The binder covered a patch near the C-terminal end of ribulose-phosphate 3-epimerase from Nonomuraea, where helices and loops presented small and hydrophobic residues bordered by polar side chains. A helical minibinder of 74 residues lay across this surface with its first and third helices. All structures and binding effects described here, however plausible, were computed and not measured.

Target sequence: MKAFVSLWSADPLDIGGDIDRVAGHADGFHIDVTDGHLTPQLLFGPDFVAAVRKRTELAIEVHLMVTNADVWIGPFLEAGADIVTVHRRSTRDLPATLARVADGGATPGLAVETHEPVGDVSALAGAFDRLLLMGTEIGVKGVEVDPLVYGRIGEAVALREGMGGFDLFVDGGIRQHTVGLMAAAGADGVIPGSLVYGAPDPAARLSWLHGLR

Starting binder sequence: SMTIEEYVMELYNKALDAVAEALKTGDTEKAKKVVEEIGEVIEKIANDPKYDENKEFLEEQKEAIEYIIEMLEQ

In silico complex, binder last:
Amino acid sequence: MKAFVSLWSADPLDIGGDIDRVAGHADGFHIDVTDGHLTPQLLFGPDFVAAVRKRTELAIEVHLMVTNADVWIGPFLEAGADIVTVHRRSTRDLPATLARVADGGATPGLAVETHEPVGDVSALAGAFDRLLLMGTEIGVKGVEVDPLVYGRIGEAVALREGMGGFDLFVDGGIRQHTVGLMAAAGADGVIPGSLVYGAPDPAARLSWLHGLR
Amino acid sequence: SMTIEEYVMELYNKALDAVAEALKTGDTEKAKKVVEEIGEVIEKIANDPKYDENKEFLEEQKEAIEYIIEMLEQ
């Protein structure tokens, strides 16, 4: 199980230290971007991503939870994002938005929210290389994982067979008791936050995640 | 030699393999039996005073097995 560690769960007064603590064991970093409109949060801008880029050579995924993804792709690419993941409802022309990410030299990612049908991604074959399957509603904290997520993982795996290829990652509800089932259902990776930064030994937790098959 | 935590992780991965097969075939009864048997082994290890230093890890694995059983029953 690959892990892109969420910096939303890092210590906001010691992001650099928290990057260093896990960089030898993580597969990448995941940076949530919010604008207070799609979700009630105001999270990380391009300057934050640029600072993270200077601190690590690991892959950086930017998760755009914003009302207009097209405005932000350029600034986050300049900041050093390797993967830019967008939501369908953040754009009026999803194929063109995904193409803009790819044309800018980054990996296009597509998020699928808990209420969105997984089957709808089949129309976008070849347009994205990362599928970010949401295990929880965006902008809602402290909820259990959607119990349908495991079936939705399996559905995405089946669609991938006919679509070329993409990496399948799950974000939301990543717990010591849920992540094994996500692996069994066929997920390639997860976005752990407190599972890693709340652990007594974050490096050991990442090694445990990598041992899941 | 294999540590107790490595052994329990191997058992947990065998439980996950049974679940992966059930997701492909729809036969949850075979997977449930395998996962329950693994859960009994992990429970015995978790209750053995020899492994008190591993208690937190063992309790986490036990809880993860119980969650799998609950999900297979739905």
């Amino acid at each position: 199980m690959k892990a892109f560690v969420s910096l939303w769960s890092a210590d906001p007064l010691d992001i650099g230290g928290d990057i260093d603590r896990v960089a030898g064991h993580a597969d990448g970093f995941h940076i949530d971007v919010t604008d207070g409109h799609l979700t009630p949060q105001l999270l990380f801008g391009p300057d934050f991503v640029a600072a993270v880029r200077k601190r690590t050579e690991l892959a950086i995924e930017v998760h755009l939870m914003v009302t207009n993804a097209d405005v932000w792709i350029g600034p986050f690419l300049e900041a050093g994002a390797d993967i830019v993941t967008v939501h369908r409802r953040s754009t009026r022309d999803l194929p063109a938005t995904l193409a803009r990410v790819a044309d800018g030299g980054a990996t296009p990612g597509l998020a699928v929210e808990t209420h969105e049908p997984v089957g709808d991604v089949s129309a976008l074959a070849g347009a994205f290389d990362r599928l970010l399957l949401m295990g929880t509603e965006i902008g809602v904290k402290g909820v259990e994982v959607d119990p349908l997520v495991y079936g939705r993982i399996g559905e995405a795996v089946a669609l991938r067979e006919g679509m070329g290829g993409f990496d399948l990652f799950v974000d939301g509800g990543i717990r010591q008791h849920t992540v094994g089932l996500m692996a069994a259902a066929g997920a390639d990776g997860v976005i752990p936050g407190s599972l890693v930064y709340g652990a007594p030994d974050p490096a050991a937790r990442l090694s445990w995640l990598h041992g899941l098959r | 030699s294999m540590t107790i935590e490595e052994y329990v992780m191997e058992l947990y991965n065998k439980a996950l393999d049974a679940v992966a097969e059930a997701l492909k075939t729809g036969d949850t009864e075979k997977a449930k039996k395998v996962v329950e048997e693994i859960g009994e082994v992990i429970e015995k290890i978790a209750n053995d005073p020899k492994y008190d230093e591993n208690k937190e890890f063992l309790e986490e694995q036990k809880e993860a097995i119980e969650y799998i059983i609950e999900m297979l029953e739905q």

Residues numbered up to 74 belong to the binder, and all higher numbers to the target. Each step altered the template, the best design so far, and was compared with it.

## Step 1: positions 16 and 20

In helix 1, leucine 16 was changed to phenylalanine and alanine 20 to aspartate. Both had rested on the target's Ala184, and Leu16 also on Gly180. Computed binding went down sharply. Phe16 reached His177, Leu181, Trp208 and Leu212, and Asp20 paired with Arg213, but neither retained Ala184, and Met9 lost Gly211 and Leu212. The new contacts apparently came at the expense of a close fit.

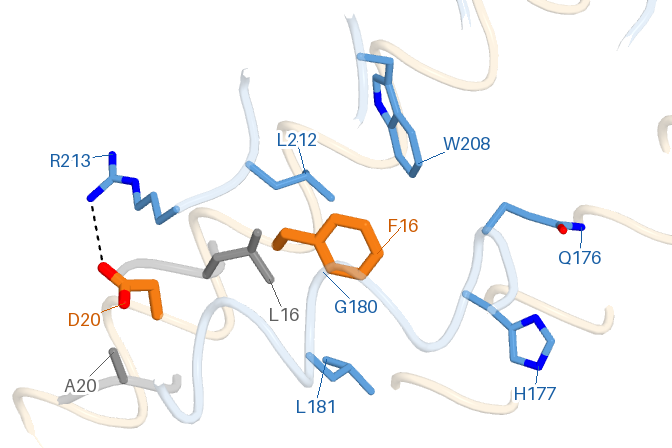
Leucine 16 to phenylalanine and alanine 20 to aspartate, with old side chains gray, new ones orange and target residues, including Gly180, Trp208 and Arg213, blue. Each close-up shows one of several predicted models, with close polar atoms joined by dashes; some don't hold up in repeat predictions, and the text doesn't count them.

## Step 2: positions 67 and 71

In helix 3, tyrosine 67 became phenylalanine and methionine 71 became arginine. Both had packed against Tyr150 and Leu181; Tyr67 also touched His177 and Thr178 and hydrogen-bonded to Tyr150. The variant scored far below the template, with no reliable binding pose. A charge beside Leu181, the missing hydroxyl, or both could have been responsible.

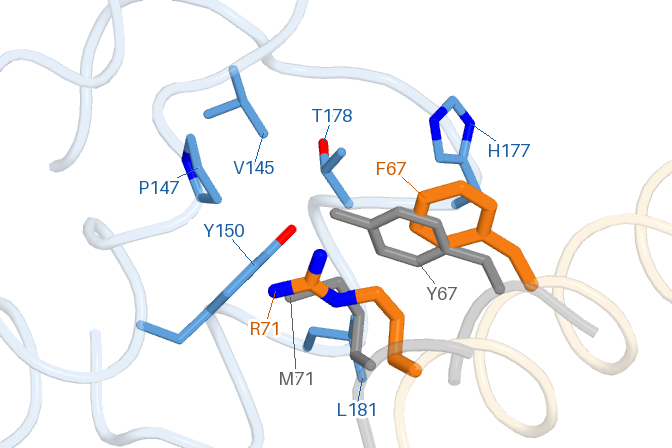
Tyrosine 67 to phenylalanine and methionine 71 to arginine, with Tyr150, His177 and Leu181.

## Step 3: positions 12 and 68

Tyrosine 12, which lay on Gly180 and Leu212, was changed to leucine, and isoleucine 68, on Leu181, to tyrosine. The modelled interface deteriorated greatly. Tyr68 kept Leu181, but Leu12 made no lasting contact, the binder shifted, and Asn13 lost its bond to Gly211. Leucine may have been too short to replace the ring.

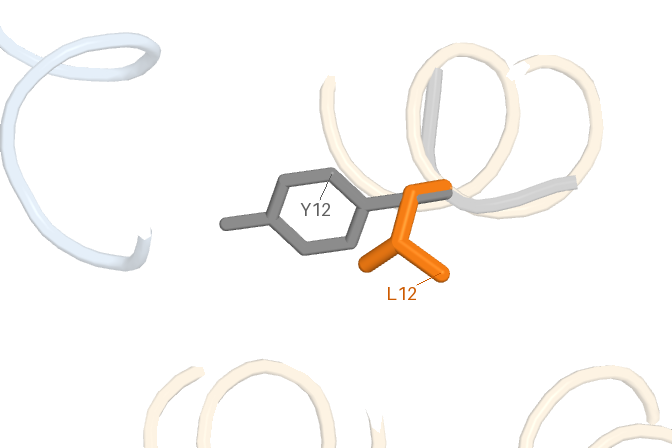
Tyrosine 12 to leucine, with the old binder laid onto the new pose and no target residue near enough to draw.

## Step 4: positions 16 and 17

Leucine 16, over Gly180 and Ala184, was changed to arginine, and aspartate 17, salt-bridged to Arg213, to asparagine. The pair came out far behind in the prediction, and the binder could not be placed with confidence. Arginine probably found nothing to offset its charge on this nonpolar patch, while asparagine could not form a salt bridge.

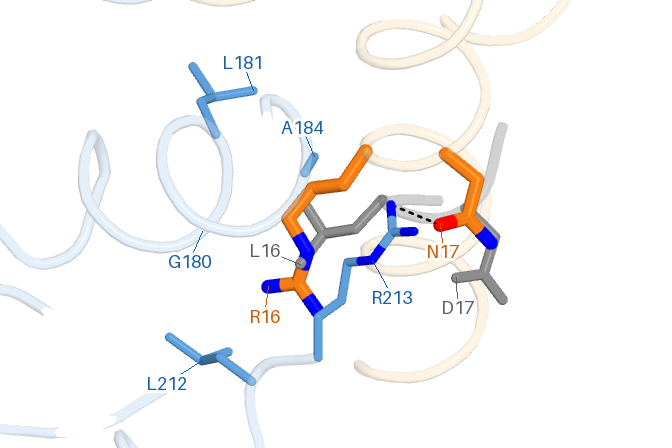
Leucine 16 to arginine and aspartate 17 to asparagine, with Gly180, Ala184 and Arg213.

## Step 5: positions 13 and 19

Asparagine 13 became phenylalanine and valine 19 became aspartate. Asn13 had hydrogen-bonded to the backbone of Gly211 and Arg213, while Val19 touched Leu181 and Ala184. This was predicted to be strongly deleterious, and the pose became uncertain. Either change was a plausible cause, since one removed hydrogen-bonding groups and the other put a charge against hydrocarbon.

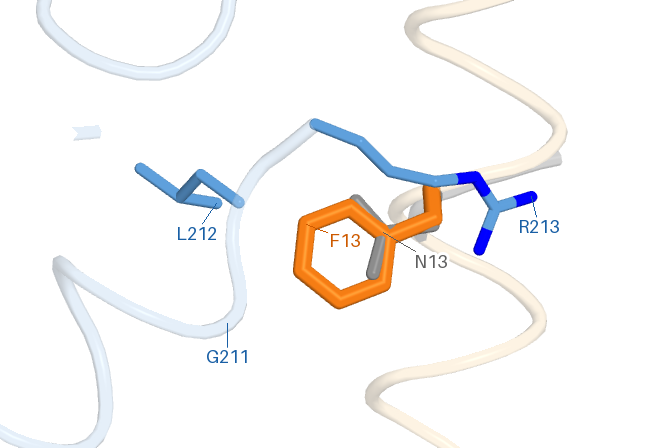
Asparagine 13 to phenylalanine near Gly211 and Arg213, with the variant laid onto the earlier pose.

## Step 6: positions 57 and 64

Phenylalanine 57, which grazed Trp208, was changed to histidine, and alanine 64, against His177, to phenylalanine. Computed binding fell steeply. His57 had no stable partner. Phe64 touched Gln176 and His177, but Tyr12, Asn13 and Val19 each lost a contact, suggesting that the larger side chain propped helix 1 away.

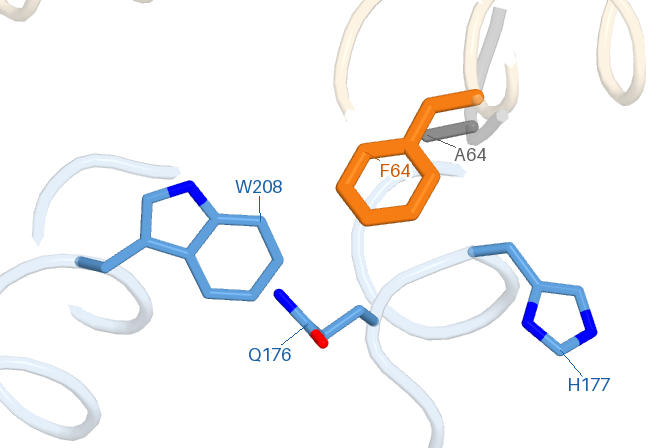
Alanine 64 to phenylalanine, with Gln176, His177 and Trp208.

## Step 7: positions 10 and 12

Glutamate 10, salt-bridged to Arg213, was changed to aspartate, and tyrosine 12, on Gly180 and Leu212, to phenylalanine. The pair was predicted to be about neutral, and the template was kept. Asp10 only brushed Arg213, Phe12 retained Leu212, and several contacts with Leu181 lapsed. Neither that salt bridge nor the Tyr12 hydroxyl seemed essential.

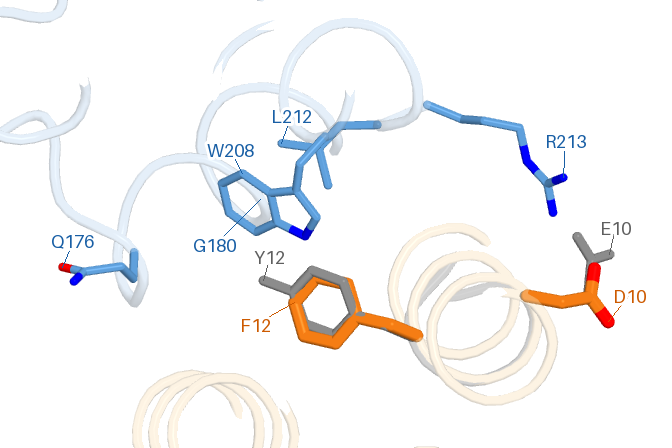
Tyrosine 12 to phenylalanine and glutamate 10 to aspartate, with Gly180, Leu212 and Arg213.

## Step 8: positions 14 and 16

Lysine 14, at the fringe of Arg213, became asparagine, and leucine 16, on Gly180 and Ala184, became phenylalanine. The design scored far below the template. Asn14 held no contact. Phe16 lay on Gly180, Leu181 and Leu212, while Tyr12 lost both its partners. As in step 1, the ring seemed to crowd its neighbours.

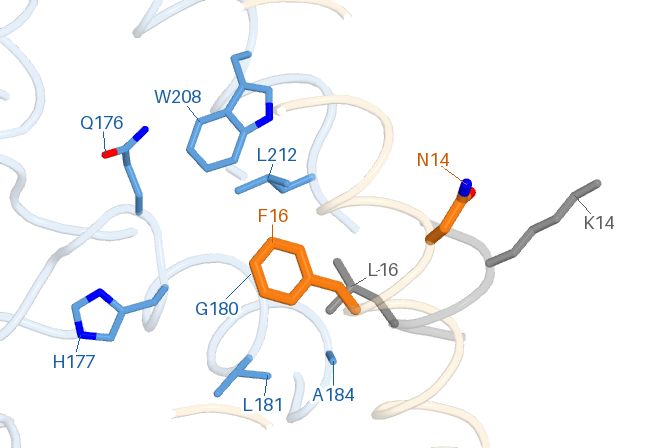
Leucine 16 to phenylalanine and lysine 14 to asparagine, with Gly180, Leu181 and Leu212.

## Step 9: positions 10 and 16

Glutamate 10, the partner of Arg213, was changed to glutamine, and leucine 16, over Gly180 and Ala184, to lysine. The modelled interface deteriorated severely, leaving no dependable pose. Because the salt bridge had appeared dispensable in step 7, burying a charge at position 16 was the likelier cause.

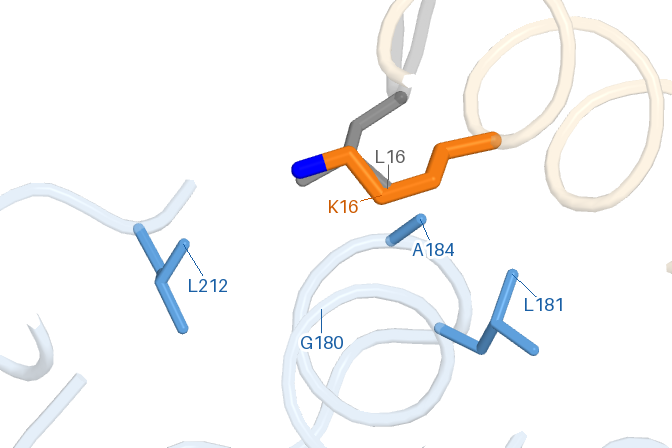
Leucine 16 to lysine, with Gly180, Leu181 and Ala184.

## Step 10: positions 20 and 67

Alanine 20, on Ala184, became phenylalanine, and tyrosine 67, among Tyr150, His177, Thr178 and Leu181, became aspartate. Computed binding dropped heavily, and no convincing pose emerged. A short, charged side chain was probably a poor substitute for the ring, though Phe20 may have contributed.

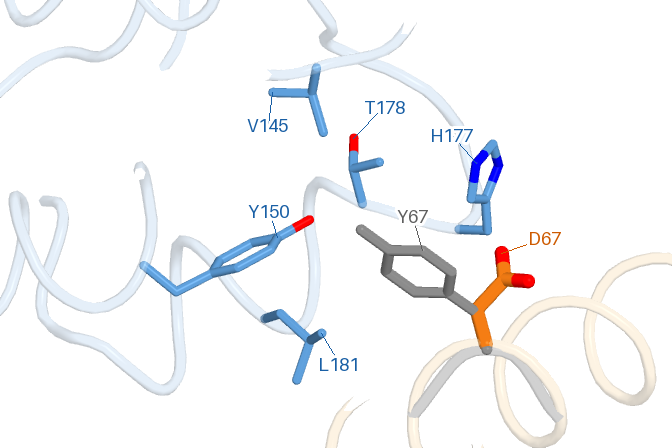
Tyrosine 67 to aspartate near Tyr150, His177 and Leu181, with the variant laid onto the earlier pose.

## Step 11: positions 10 and 60

Glutamate 10 was changed to leucine and glutamate 60 to isoleucine. They had formed salt bridges with Arg213 and Arg205 respectively, and Glu60 also touched Gln176. The variant came out far behind in the prediction. Leu10 found no partner, Ile60 met Gln176 and Trp208, and Ala64 left His177. The modest new packing apparently did not repay the loss of both charge pairs.

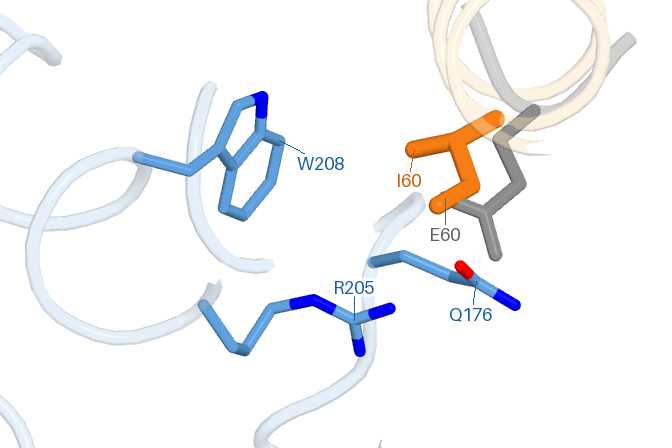
Glutamate 60 to isoleucine, with Gln176, Arg205 and Trp208.

## Step 12: positions 57 and 68

Phenylalanine 57, at the edge of Trp208, became tryptophan, and isoleucine 68, on Leu181, became tyrosine. The changes were predicted to be highly deleterious. Trp57 did not engage the target. Tyr68 kept Leu181 and bonded to the His177 backbone, but Leu16 and Val19 left Ala184. Extra bulk may have unseated helix 1.

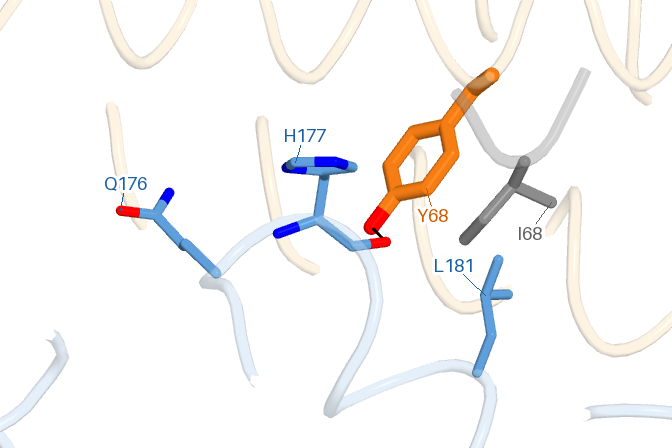
Isoleucine 68 to tyrosine, with Gln176, His177 and Leu181.

## Step 13: positions 20 and 23

Alanine 20, on Ala184, was changed to arginine, and leucine 23, on Ala185, to methionine. The modelled interface improved, and this design became the template. Arg20 kept Ala184 and hydrogen-bonded to the Arg213 backbone, while Met23 spanned Ala184 and Ala185. Long, flexible side chains seemed to suit this rim, although their separate contributions were unknown.

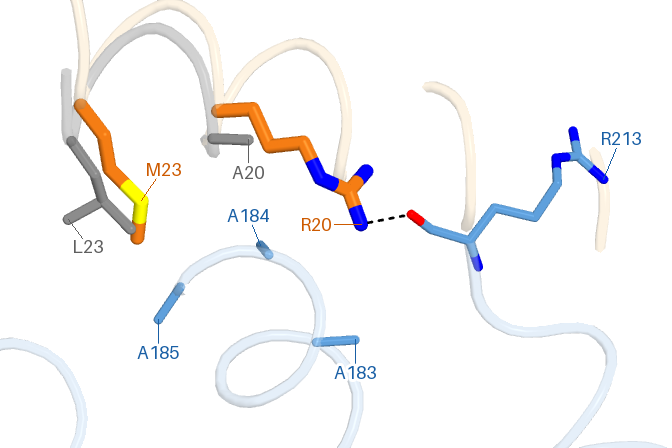
Alanine 20 to arginine and leucine 23 to methionine, with Ala184, Ala185 and Arg213.

## Step 14: positions 13 and 64

Asparagine 13, bonded to the backbone of Gly211 and Arg213, became glycine, and alanine 64, against His177, became leucine. Computed binding went down markedly. Gly13 made no steady contact, and Leu64 touched Gln176 and His177. Met9 and Glu10 lost partners, and Arg20 sat near the like-charged Arg213. A lost anchor, crowding at position 64, or both may have displaced the binder.

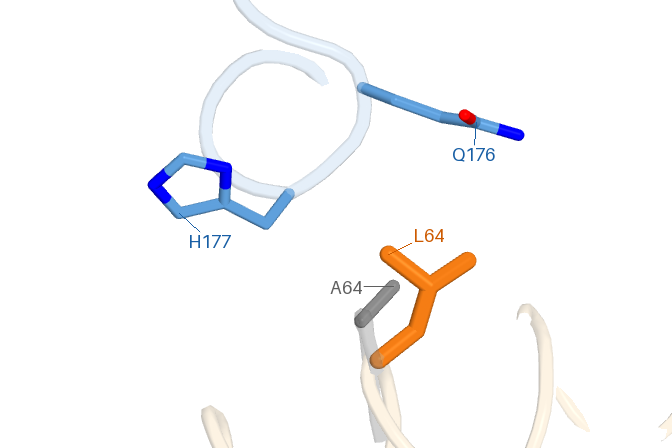
Alanine 64 to leucine, with Gln176 and His177.

## Step 15: positions 47 and 67

Asparagine 47, in helix 2 and without a regular target contact, was changed to glutamine, and tyrosine 67, packed among Tyr150, His177, Thr178 and Leu181, to serine. The result scored far below the template. Gln47 remained uninvolved, Ser67 reached only His177, and Met71 lost Tyr150. Removal of the ring was the probable cause.

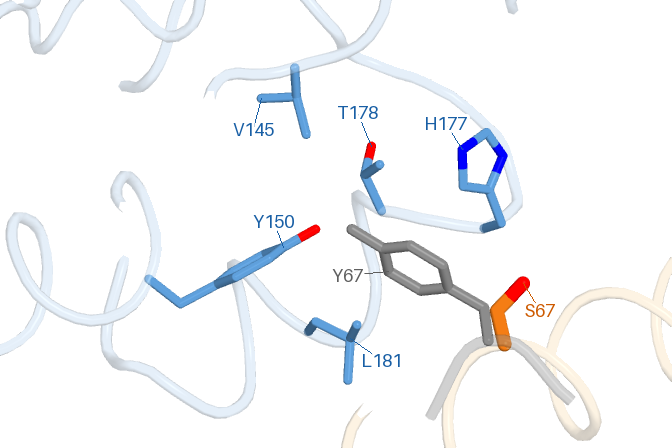
Tyrosine 67 to serine, with Tyr150, His177 and Leu181.

## Step 16: positions 16 and 60

Leucine 16, on Gly180, became arginine, and glutamate 60, touching Gln176 and paired with Arg205, became glutamine. The variant fell far behind in the prediction and had no trustworthy pose. This again suggested that position 16 could not accommodate a charge, though the loss of Glu60 may also have mattered.

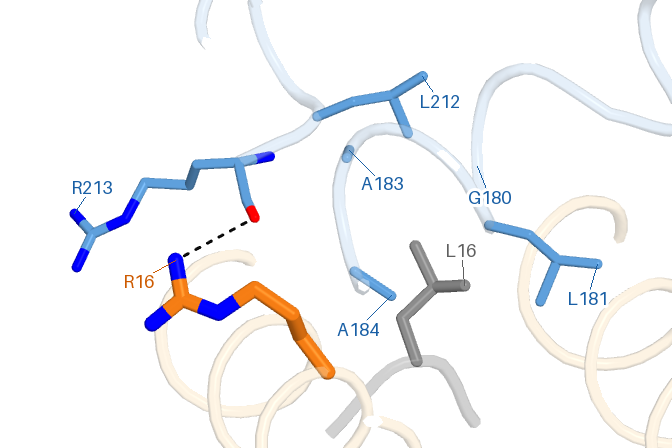
Leucine 16 to arginine, with Gly180, Leu181 and Ala184.

## Step 17: positions 57 and 60

Phenylalanine 57, which grazed Trp208, was changed to histidine, and glutamate 60, beside Gln176 and salt-bridged to Arg205, to tyrosine. Computed binding went up, and both changes entered the template. His57 stayed marginal. Tyr60 packed against Gln176, Arg205 and Trp208, and its backbone hydrogen-bonded to Gln176. Gln61 bonded to Trp208 and Arg20 to the backbone of Ala183 and Ala184, while Tyr67 gave up its bond to Tyr150. The broad ring at position 60 probably supplied packing that isoleucine and glutamine could not.

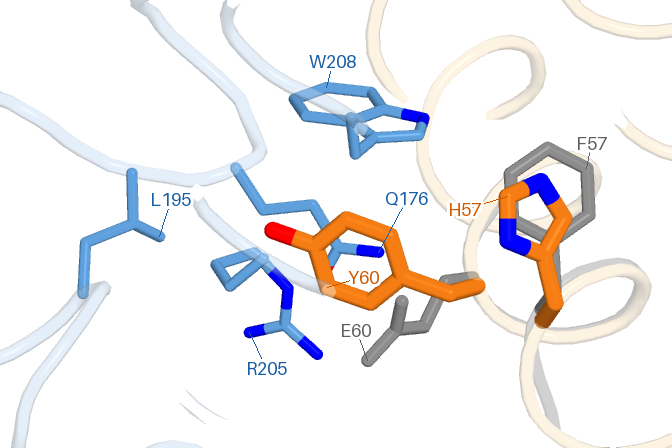
Glutamate 60 to tyrosine and phenylalanine 57 to histidine near Gln176, Arg205 and Trp208, with the old binder laid onto the new pose.

## Step 18: positions 12 and 67

Tyrosine 12, on Leu212, became tryptophan, and tyrosine 67, now on Gln176 and His177, became phenylalanine. The modelled interface deteriorated greatly. The binder took a different pose, with Trp12 skimming Gly180 and Leu181 and Phe67 moved to Pro147 and Leu148. Tryptophan may have been too large, but Phe67 had also accompanied a large predicted loss in step 2.

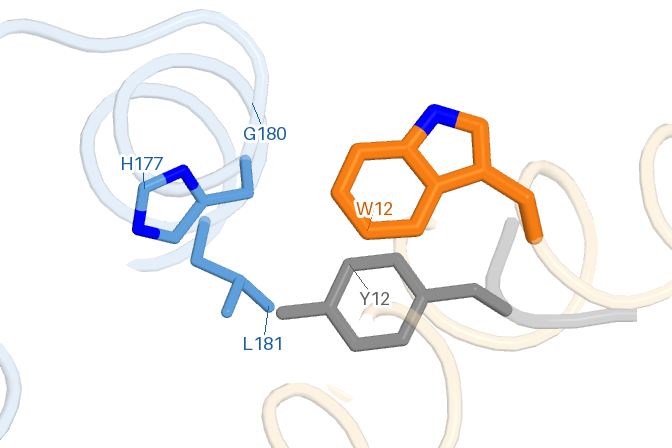
Tyrosine 12 to tryptophan near His177, Gly180 and Leu181, with the old binder laid onto the new pose.

## What the predictions favored

The best design came from step 17 and carried Arg20, Met23, His57 and Tyr60. It scored far above the starting binder, with a confidently predicted interface.

Final binder sequence: SMTIEEYVMELYNKALDAVREAMKTGDTEKAKKVVEEIGEVIEKIANDPKYDENKEHLEYQKEAIEYIIEMLEQ

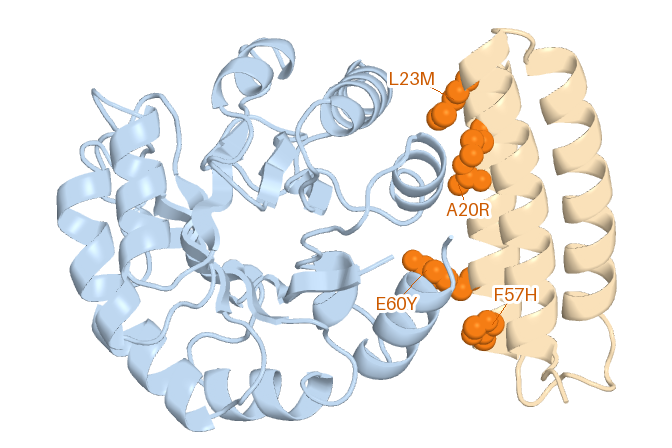
The final complex, with the target pale blue, the binder pale orange and side chains differing from the start as orange spheres.

Because changes came in pairs, preferences at single positions remained inferences. On helix 1, the predictions favored Met9 against Trp208, Gly211 and Leu212, a tyrosine or phenylalanine ring at 12, and leucine at 16 over Gly180. The target's exposed backbone suited hydrogen bonds from Asn13 and Arg20, with flexible Met23 covering Ala184 and Ala185.

On helix 3, they favored tyrosine at 60 against Gln176, Arg205 and Trp208, supported by hydrogen bonds from Gln61 and Glu63. A small residue at 64, tyrosine at 67, and nonpolar Ile68 and Met71 on Leu181 completed the interface.

They disfavored charges at 16, 19 and 71, added bulk at 16, 64 and 68, and the replacements tried for Asn13 and Tyr67. New contacts seemed to help only when both helices stayed seated on the target.